# Substitutions in a minibinder against a DUF4125 family protein

The target was a DUF4125 family protein from an uncultured Desulfovibrio species.

Target sequence: MNDRTERDALLDEIIERELAMFLETPNEGGVASCQQRPETFRVMRRMAHVTHDDDTLRSYLEDLRAAESSGRNFMLEKYARMDDRLPPLSESPLLDEIADAENAFMEEAARIRPDRIRRNSSGMFRRYLRCELETLSPRTLELYAREVRRAKEEGRNPALERHDWLAAYLASGPHAGM

Starting binder: MVEITEEDVKGLPEDLRDKVKNAIKLVNDAEESGDDEKKEEYLEILIAIASQLYSDMSPAIHIVIELIERLKSR

Folding the sequences together gives this model.
């Protein structure tokens, strides 16, 4: 069995567990409207995970399983943090290191693809990511930090890779009559 | 054929509604004329909008992705 089939199964399991958490999140705002579009949620989560290596994905799946066993919901926690309705979920210097690195990748991506990516937000991407990172175990944070450091060393841009993945996904897909 | 209505774009930021409606009209016109090359070109306008909404972390991206999928599946 090749590693790509096993990786796809890993991604599918992660995404379905995230979707279950997402659909369980009570909300009075835009999150509820997004709950009516599960296929789009799956696309967005797959895009978010496509740049992670297998070690990070396996560690994150363990985080999801542990959260389920303890009655935690990562989606609820992330959105509550976005709304300042919970105190910080964790404290680690890796939170800002990863968030700063990913934000820098986005700034670089905007310079490379100015026709698709314009930075006109006052930090919403970084804030959203930092809230998400707060739900992660220390091990998953360490693995993610290793990824962003390696990407920088190798001259890769994970933010650009995710944007390119999304564009390719939306451009391909089935058309009626084929 | 699935028609795309004003209700379908209502959840978008006001500054994007006209851009999205115009791009959809271009896609529809290209499809009606059988011009597959133009249809793909005009779909790229919507894809660029989706990419921008992602970079802004805007929940409106869900609307645009759904619209692109509907245009591709009809």
């Amino acid at each position: 069995m090749n590693d790509r089939t096993e990786r796809d199964a890993l991604l599918d399991e992660i995404i379905e567990r995230e979707l279950a958490m997402f659909l369980e999140t009570p909300n009075e705002g835009g999150v509820a409207s997004c709950q009516q579009r599960p296929e789009t949620f799956r696309v967005m989560r797959r895009m978010a995970h496509v740049t992670h290596d297998d070690d990070t994905l396996r560690s994150y799946l363990e985080d999801l399983r542990a959260a389920e066993s303890s009655g935690r919901n990562f989606m609820l926690e992330k959105y509550a943090r976005m709304d300042d309705r919970l105190p910080p979920l964790s404290e680690s210097p890796l939170l800002d290191e990863i968030a700063d690195a990913e934000n820098a990748f986005m700034e670089e991506a905007a310079r490379i693809r100015p026709d698709r990516i314009r930075r006109n937000s006052s930090g919403m991407f970084r804030r959203y990511l930092r809230c998400e990172l707060e739900t992660l175990s220390p091990r998953t944070l360490e693995l993610y930090a290793r990824e962003v450091r390696r990407a920088k060393e190798e001259g890769r841009n994970p933010a650009l890779e995710r944007h390119d993945w999304l564009a390719a996904y939306l451009a391909s897909g089935p058309h009626a009559g084929m | 054929m699935v028609e795309i209505t004003e209700e379908d774009v209502k959840g978008l930021p006001e500054d994007l509604r006209d851009k999205v409606k115009n791009a959809i009209k271009l896609v529809n016109d290209a499809e009606e004329s059988g011009d597959d090359e133009k249809k793909e070109e005009y779909l790229e306008i919507l894809i660029a909008i989706a990419s921008q909404l992602y970079s802004d972390m805007s929940p409106a991206i869900h609307i645009v992705i759904e619209l692109i999928e509907r245009l591709k599946s009809r």

All structures and outcomes described here were computed, and none was checked by experiment.

## S51→D, Y54→Q and H62→W

The first candidate combined S51→D, Y54→Q and H62→W and ranked far worse than the starting binder. On helix 3, D51 added a salt bridge to target R116, while Q54 traded the tyrosine's hydrogen bond to target R162 for one to H163. On helix 4, W62 kept the histidine's contacts with target C34 and T40 and also reached F22 and F41. Losing the aromatic ring at 54 may have been costly, but no substitution was tested alone. The starting binder remained the incumbent.

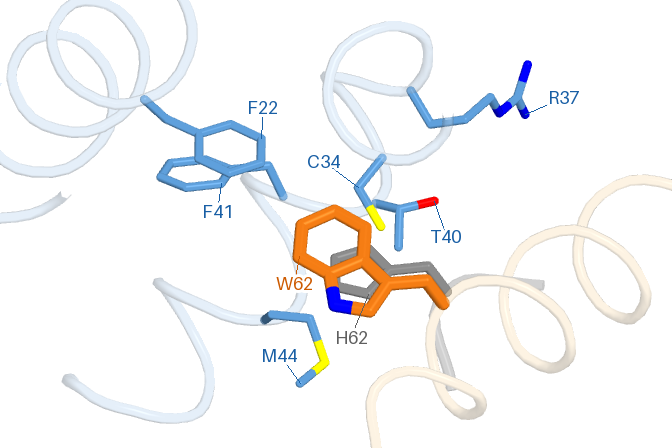
Binder H62→W, old side chain gray and new one orange, with target F22, C34, T40 and F41 in blue. The close-ups each come from a single predicted structure, whose polar contacts are dashed; a bond that most other predictions lack is treated as absent in the text.

## S55→Q and P59→I

With S55→Q and P59→I, the modelled interaction became much weaker. Binder S55 had lightly brushed target M106, H163 and the I117–R119 loop; glutamine hydrogen-bonded to R118 and R119. On helix 4, I59 lay against target G30 and C34, where proline had only grazed C34. These gains did not explain the decline, and neither substitution was kept.

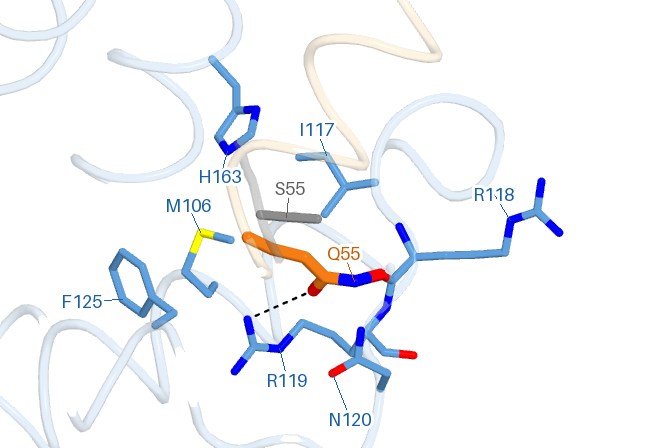
Binder S55→Q among target M106, R118, R119 and F125.

## D8→E, E69→L and R70→K

The candidate carrying D8→E, E69→L and R70→K ranked better and became the incumbent. On helix 1, the longer E8 formed a salt bridge with target R37, which aspartate had not reached steadily. On helix 4, L69 only skimmed target Y169 and L170, as glutamate had, and position 70 still had no lasting partner. The salt bridge and the removal of a charge near hydrophobic surface were both plausible contributors, but could not be separated.

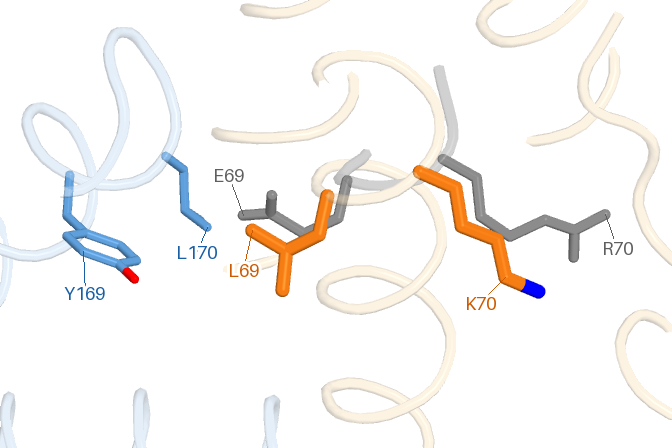
Binder E69→L and R70→K, with target Y169 and L170.

## E40→K and D56→Q

Together, E40→K and D56→Q were expected to enhance affinity, and both were carried forward. Binder position 40, on helix 3, made no persistent contact with either charge. At 56, the salt bridge to target R118 gave way to glutamine resting against that arginine, with a backbone hydrogen bond to target N120. A neutral polar residue may have suited this loop, although the charge reversal at 40 could also have mattered.

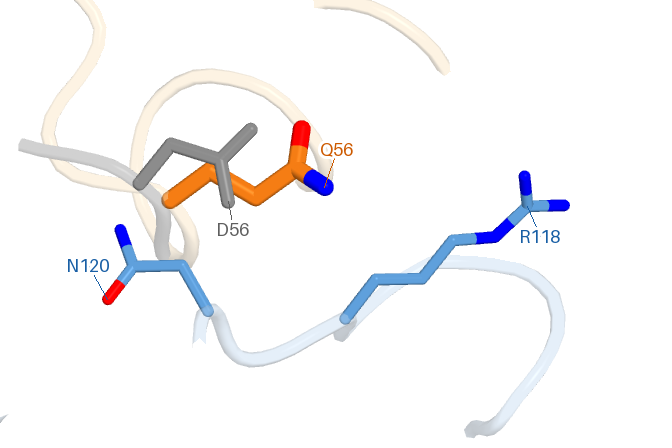
Binder D56→Q beside target R118 and N120.

## I61→Y and I68→Q

Introducing I61→Y and I68→Q on helix 4 sharply reduced predicted affinity, so the incumbent stood. Position 61 still met target M44, and 68 still met target L170, but these greasy partners now faced a bulky phenol and a polar amide. That mismatch was a reasonable suspect. The salt bridge from binder E8 to target R37 also disappeared.

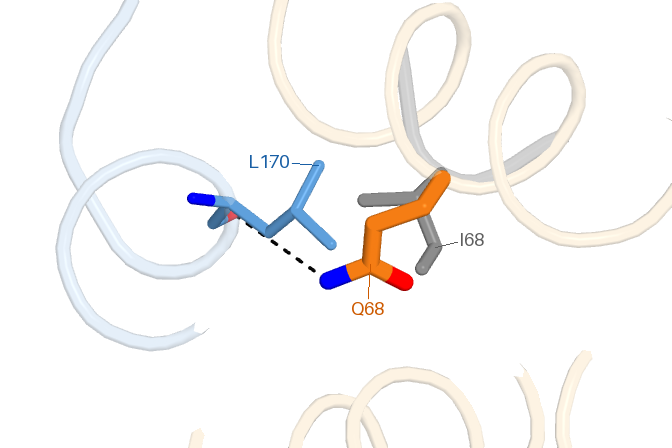
Binder I68→Q next to target L170.

## E8→D, K40→E and Q56→L

Two reversions, E8→D and K40→E, came with Q56→L in a candidate that ranked far worse and was dropped. D8 lost the salt bridge to target R37, and E40 made no stable contact. Leucine at 56 left target R118 and N120 for Y128, the binder shifted, and its E44 lost a salt bridge to target R116. A hydrophobic side chain may have drawn helix 3 away from the polar loop, though the reversions confounded that reading.

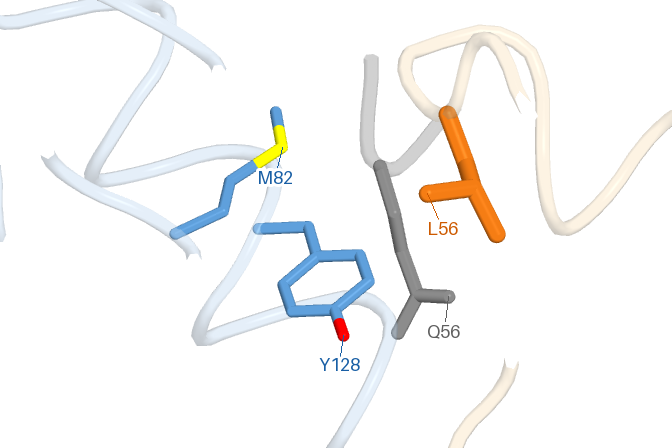
Binder Q56→L with target M82 and Y128, the old binder superimposed on the new pose.

## I68→M

On its own, I68→M left the modelled interaction essentially unchanged and was not adopted. Methionine lay against target L170 as isoleucine had, suggesting that another hydrophobic shape could serve here. Binder E8 and E66 both lost their salt bridges to target R37, while I65 and L69 gained contact with target V43. Either those changes balanced or the bridges counted for little.

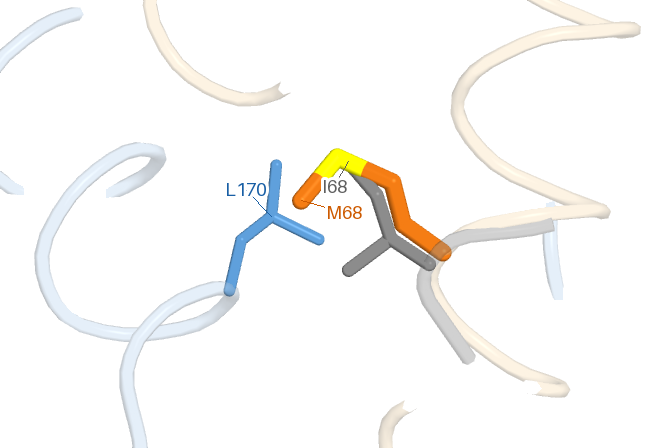
Binder I68→M against target L170.

## A48→M, I63→T and K72→Y

A large fall in predicted affinity followed A48→M, I63→T and K72→Y, and none was retained. Alanine at 48 had hardly reached target R116, whereas methionine pressed against R116, I117 and R118. Position 63 stayed marginal to target R37, and Y72 kept target L170 but lost G173. The binder moved, separating its S51 from R116, perhaps because the larger residue at 48 wedged helix 3 off the loop.

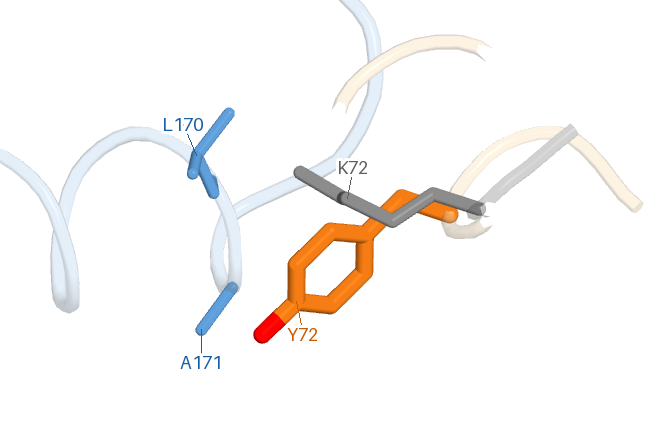
Binder K72→Y near target L170 and A171, with the old binder overlaid on the new pose.

## M57→G

The single substitution M57→G strengthened the modelled interaction and gave a new incumbent. In the loop between helices 3 and 4, methionine had rested on target M124, F125 and Y128, which glycine scarcely reached. Meanwhile, binder Y54 gained close contact with target M106, F125 and R162. Removing the side chain, or freeing the backbone at the turn, may have let the end of helix 3 settle more comfortably.

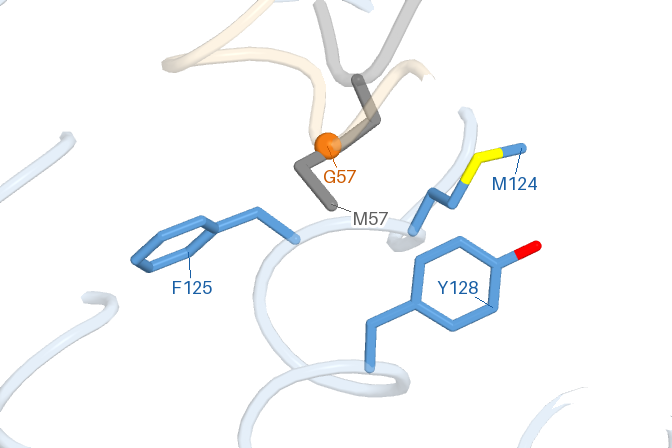
Binder M57→G facing target M124, F125 and Y128.

## A48→S, S58→D and L69→I

The combination of A48→S, S58→D and L69→I ranked about level with the incumbent, which stayed. Serine at 48 loosened the contact with target R116, D58 in the loop came up against target M124, and I69 met target E39 as leucine by then did. Binder Y54 gave up its close contact with target F125 and R162 but hydrogen-bonded to the backbone of A159, so small gains and losses may have cancelled.

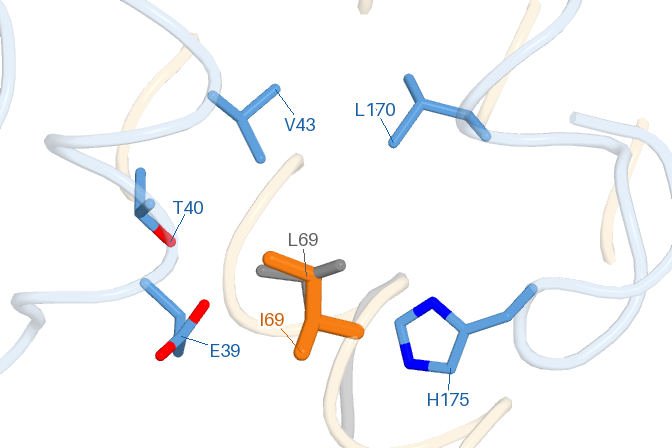
Binder L69→I with target E39, V43 and L170.

## S55→L, L69→Q and K72→M

The candidate with S55→L, L69→Q and K72→M ranked far worse and was discarded. It could not be placed reliably on the target, so only the old contacts offered clues. Binder S55 had touched target M106 and hydrogen-bonded to the R118 backbone, L69 had met target E39, and K72 had hydrogen-bonded to the backbone of target Y169, L170 and S172. Leucine and methionine side chains could not supply such bonds.

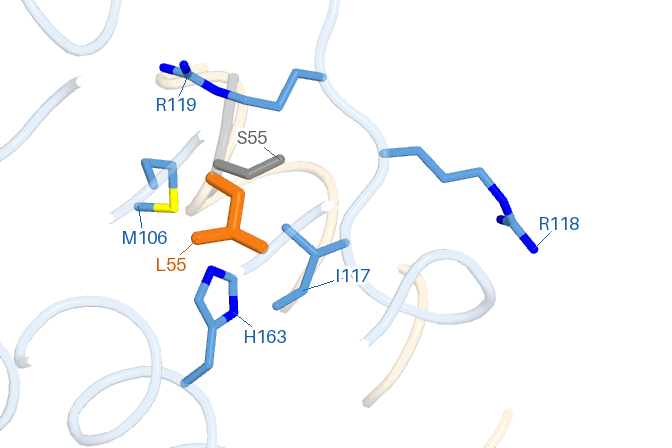
Binder S55→L near target M106, R118 and R119, with the variant superimposed on the earlier design's pose.

## S55→L

Taken alone, S55→L was also expected to reduce affinity greatly, and serine was kept. The binder was displaced, and L55 left target R118 and R119 for A109, A110, R113 and H163. Binder E44 and S51 lost their hold on target R116. This substitution could therefore have accounted for much of the previous decline. Since the polar glutamine had also appeared in a poor candidate, the site probably needed small size as well as hydrogen bonding.

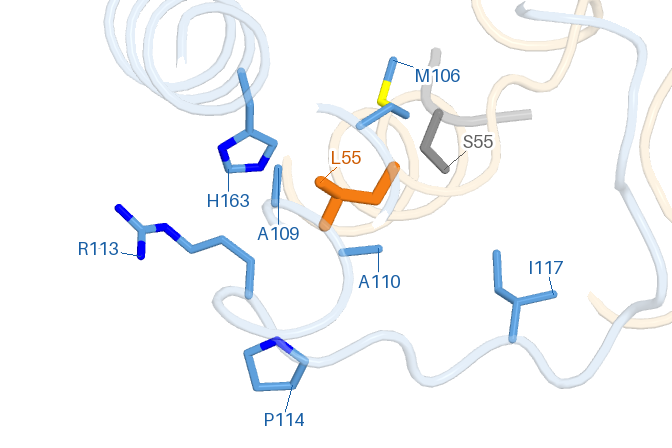
Binder S55→L among target A109, A110, R113 and H163.

## A50→H and L69→G

Pairing A50→H with L69→G made the modelled interaction much weaker, leaving the incumbent in place. On helix 3, alanine had sat at the edge of target L166 and L170, and histidine brought a larger, polar ring against L166. Glycine at 69 lost the contact with target E39 and may have destabilized helix 4. Either could have been responsible.

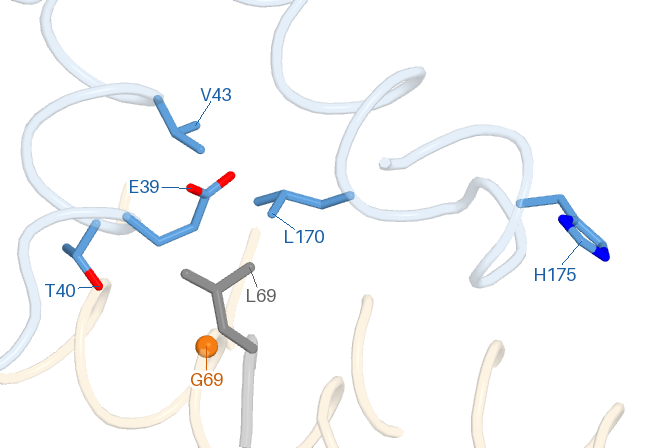
Binder L69→G with target E39, V43 and L170.

## Y54→F

Predicted affinity held roughly steady with Y54→F, which was not carried forward. Phenylalanine lost the hydrogen bond to target R162 and the contact with F125, but still nestled among M47, M106, R162 and H163. The hydroxyl thus seemed dispensable. Read alongside the poor candidate containing Q54, this suggested that the ring was the useful part.

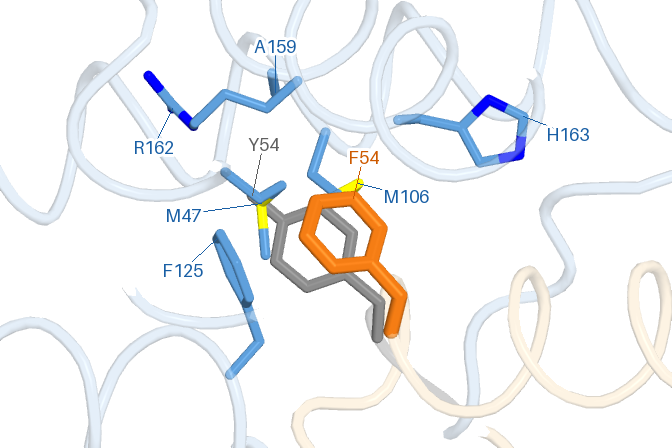
Binder Y54→F amid target M47, M106, R162 and H163.

## K19→H

With K19→H the ranking hardly moved, and lysine stayed. On helix 2, K19 had placed a positive charge near target R118, while histidine had no consistent target contact. Relieving that repulsion brought no evident benefit, perhaps because it was peripheral and screened by solvent.

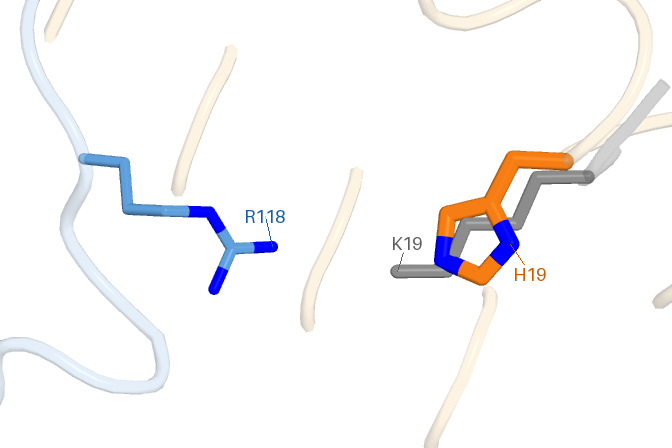
Binder K19→H near target R118.

## The final design and what the target favors

The best design carried D8→E, E40→K, D56→Q, M57→G, E69→L and R70→K. It ranked far better than the start, and its interface was predicted with confidence.

Final binder: MVEITEEEVKGLPEDLRDKVKNAIKLVNDAEESGDDEKKKEYLEILIAIASQLYSQGSPAIHIVIELILKLKSR

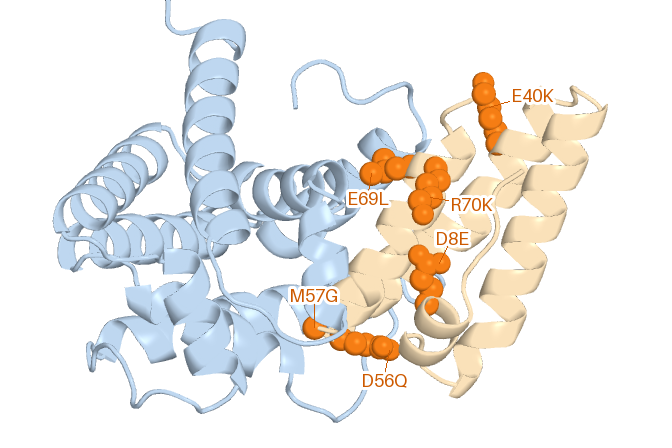
The final complex, target pale blue and binder pale orange, with side chains that differ from the start as orange spheres.

The predictions favored hydrophobic binder residues against the target's helices: I47 on A167, L170 and A171, I61 and I65 around M44, and isoleucine or methionine at 68 on L170. Position 54 appeared to need an aromatic ring among target M47, M106 and H163, and leucine or isoleucine served at 69.

Along the target's R116–N120 loop, they favored small residues at binder positions 48 and 51, serine at 55 and glutamine at 56, followed by glycine at 57, the only substitution shown to help on its own. At the margins, binder E44 paired with target R116, E8 and E66 paired with target R37, and K72 bonded to the target backbone around L170, though none was shown to be essential.

The clearest thing to avoid was a bulky hydrophobic residue at 55. Evidence from combined substitutions also argued, less firmly, against bulk at 48 or 50, leucine at 56, polar groups at 61 or 68, and glycine at 69. Added contacts often accompanied weaker predicted binding, so a close fit of helix 3 against the target loop appeared to matter more than extra reach.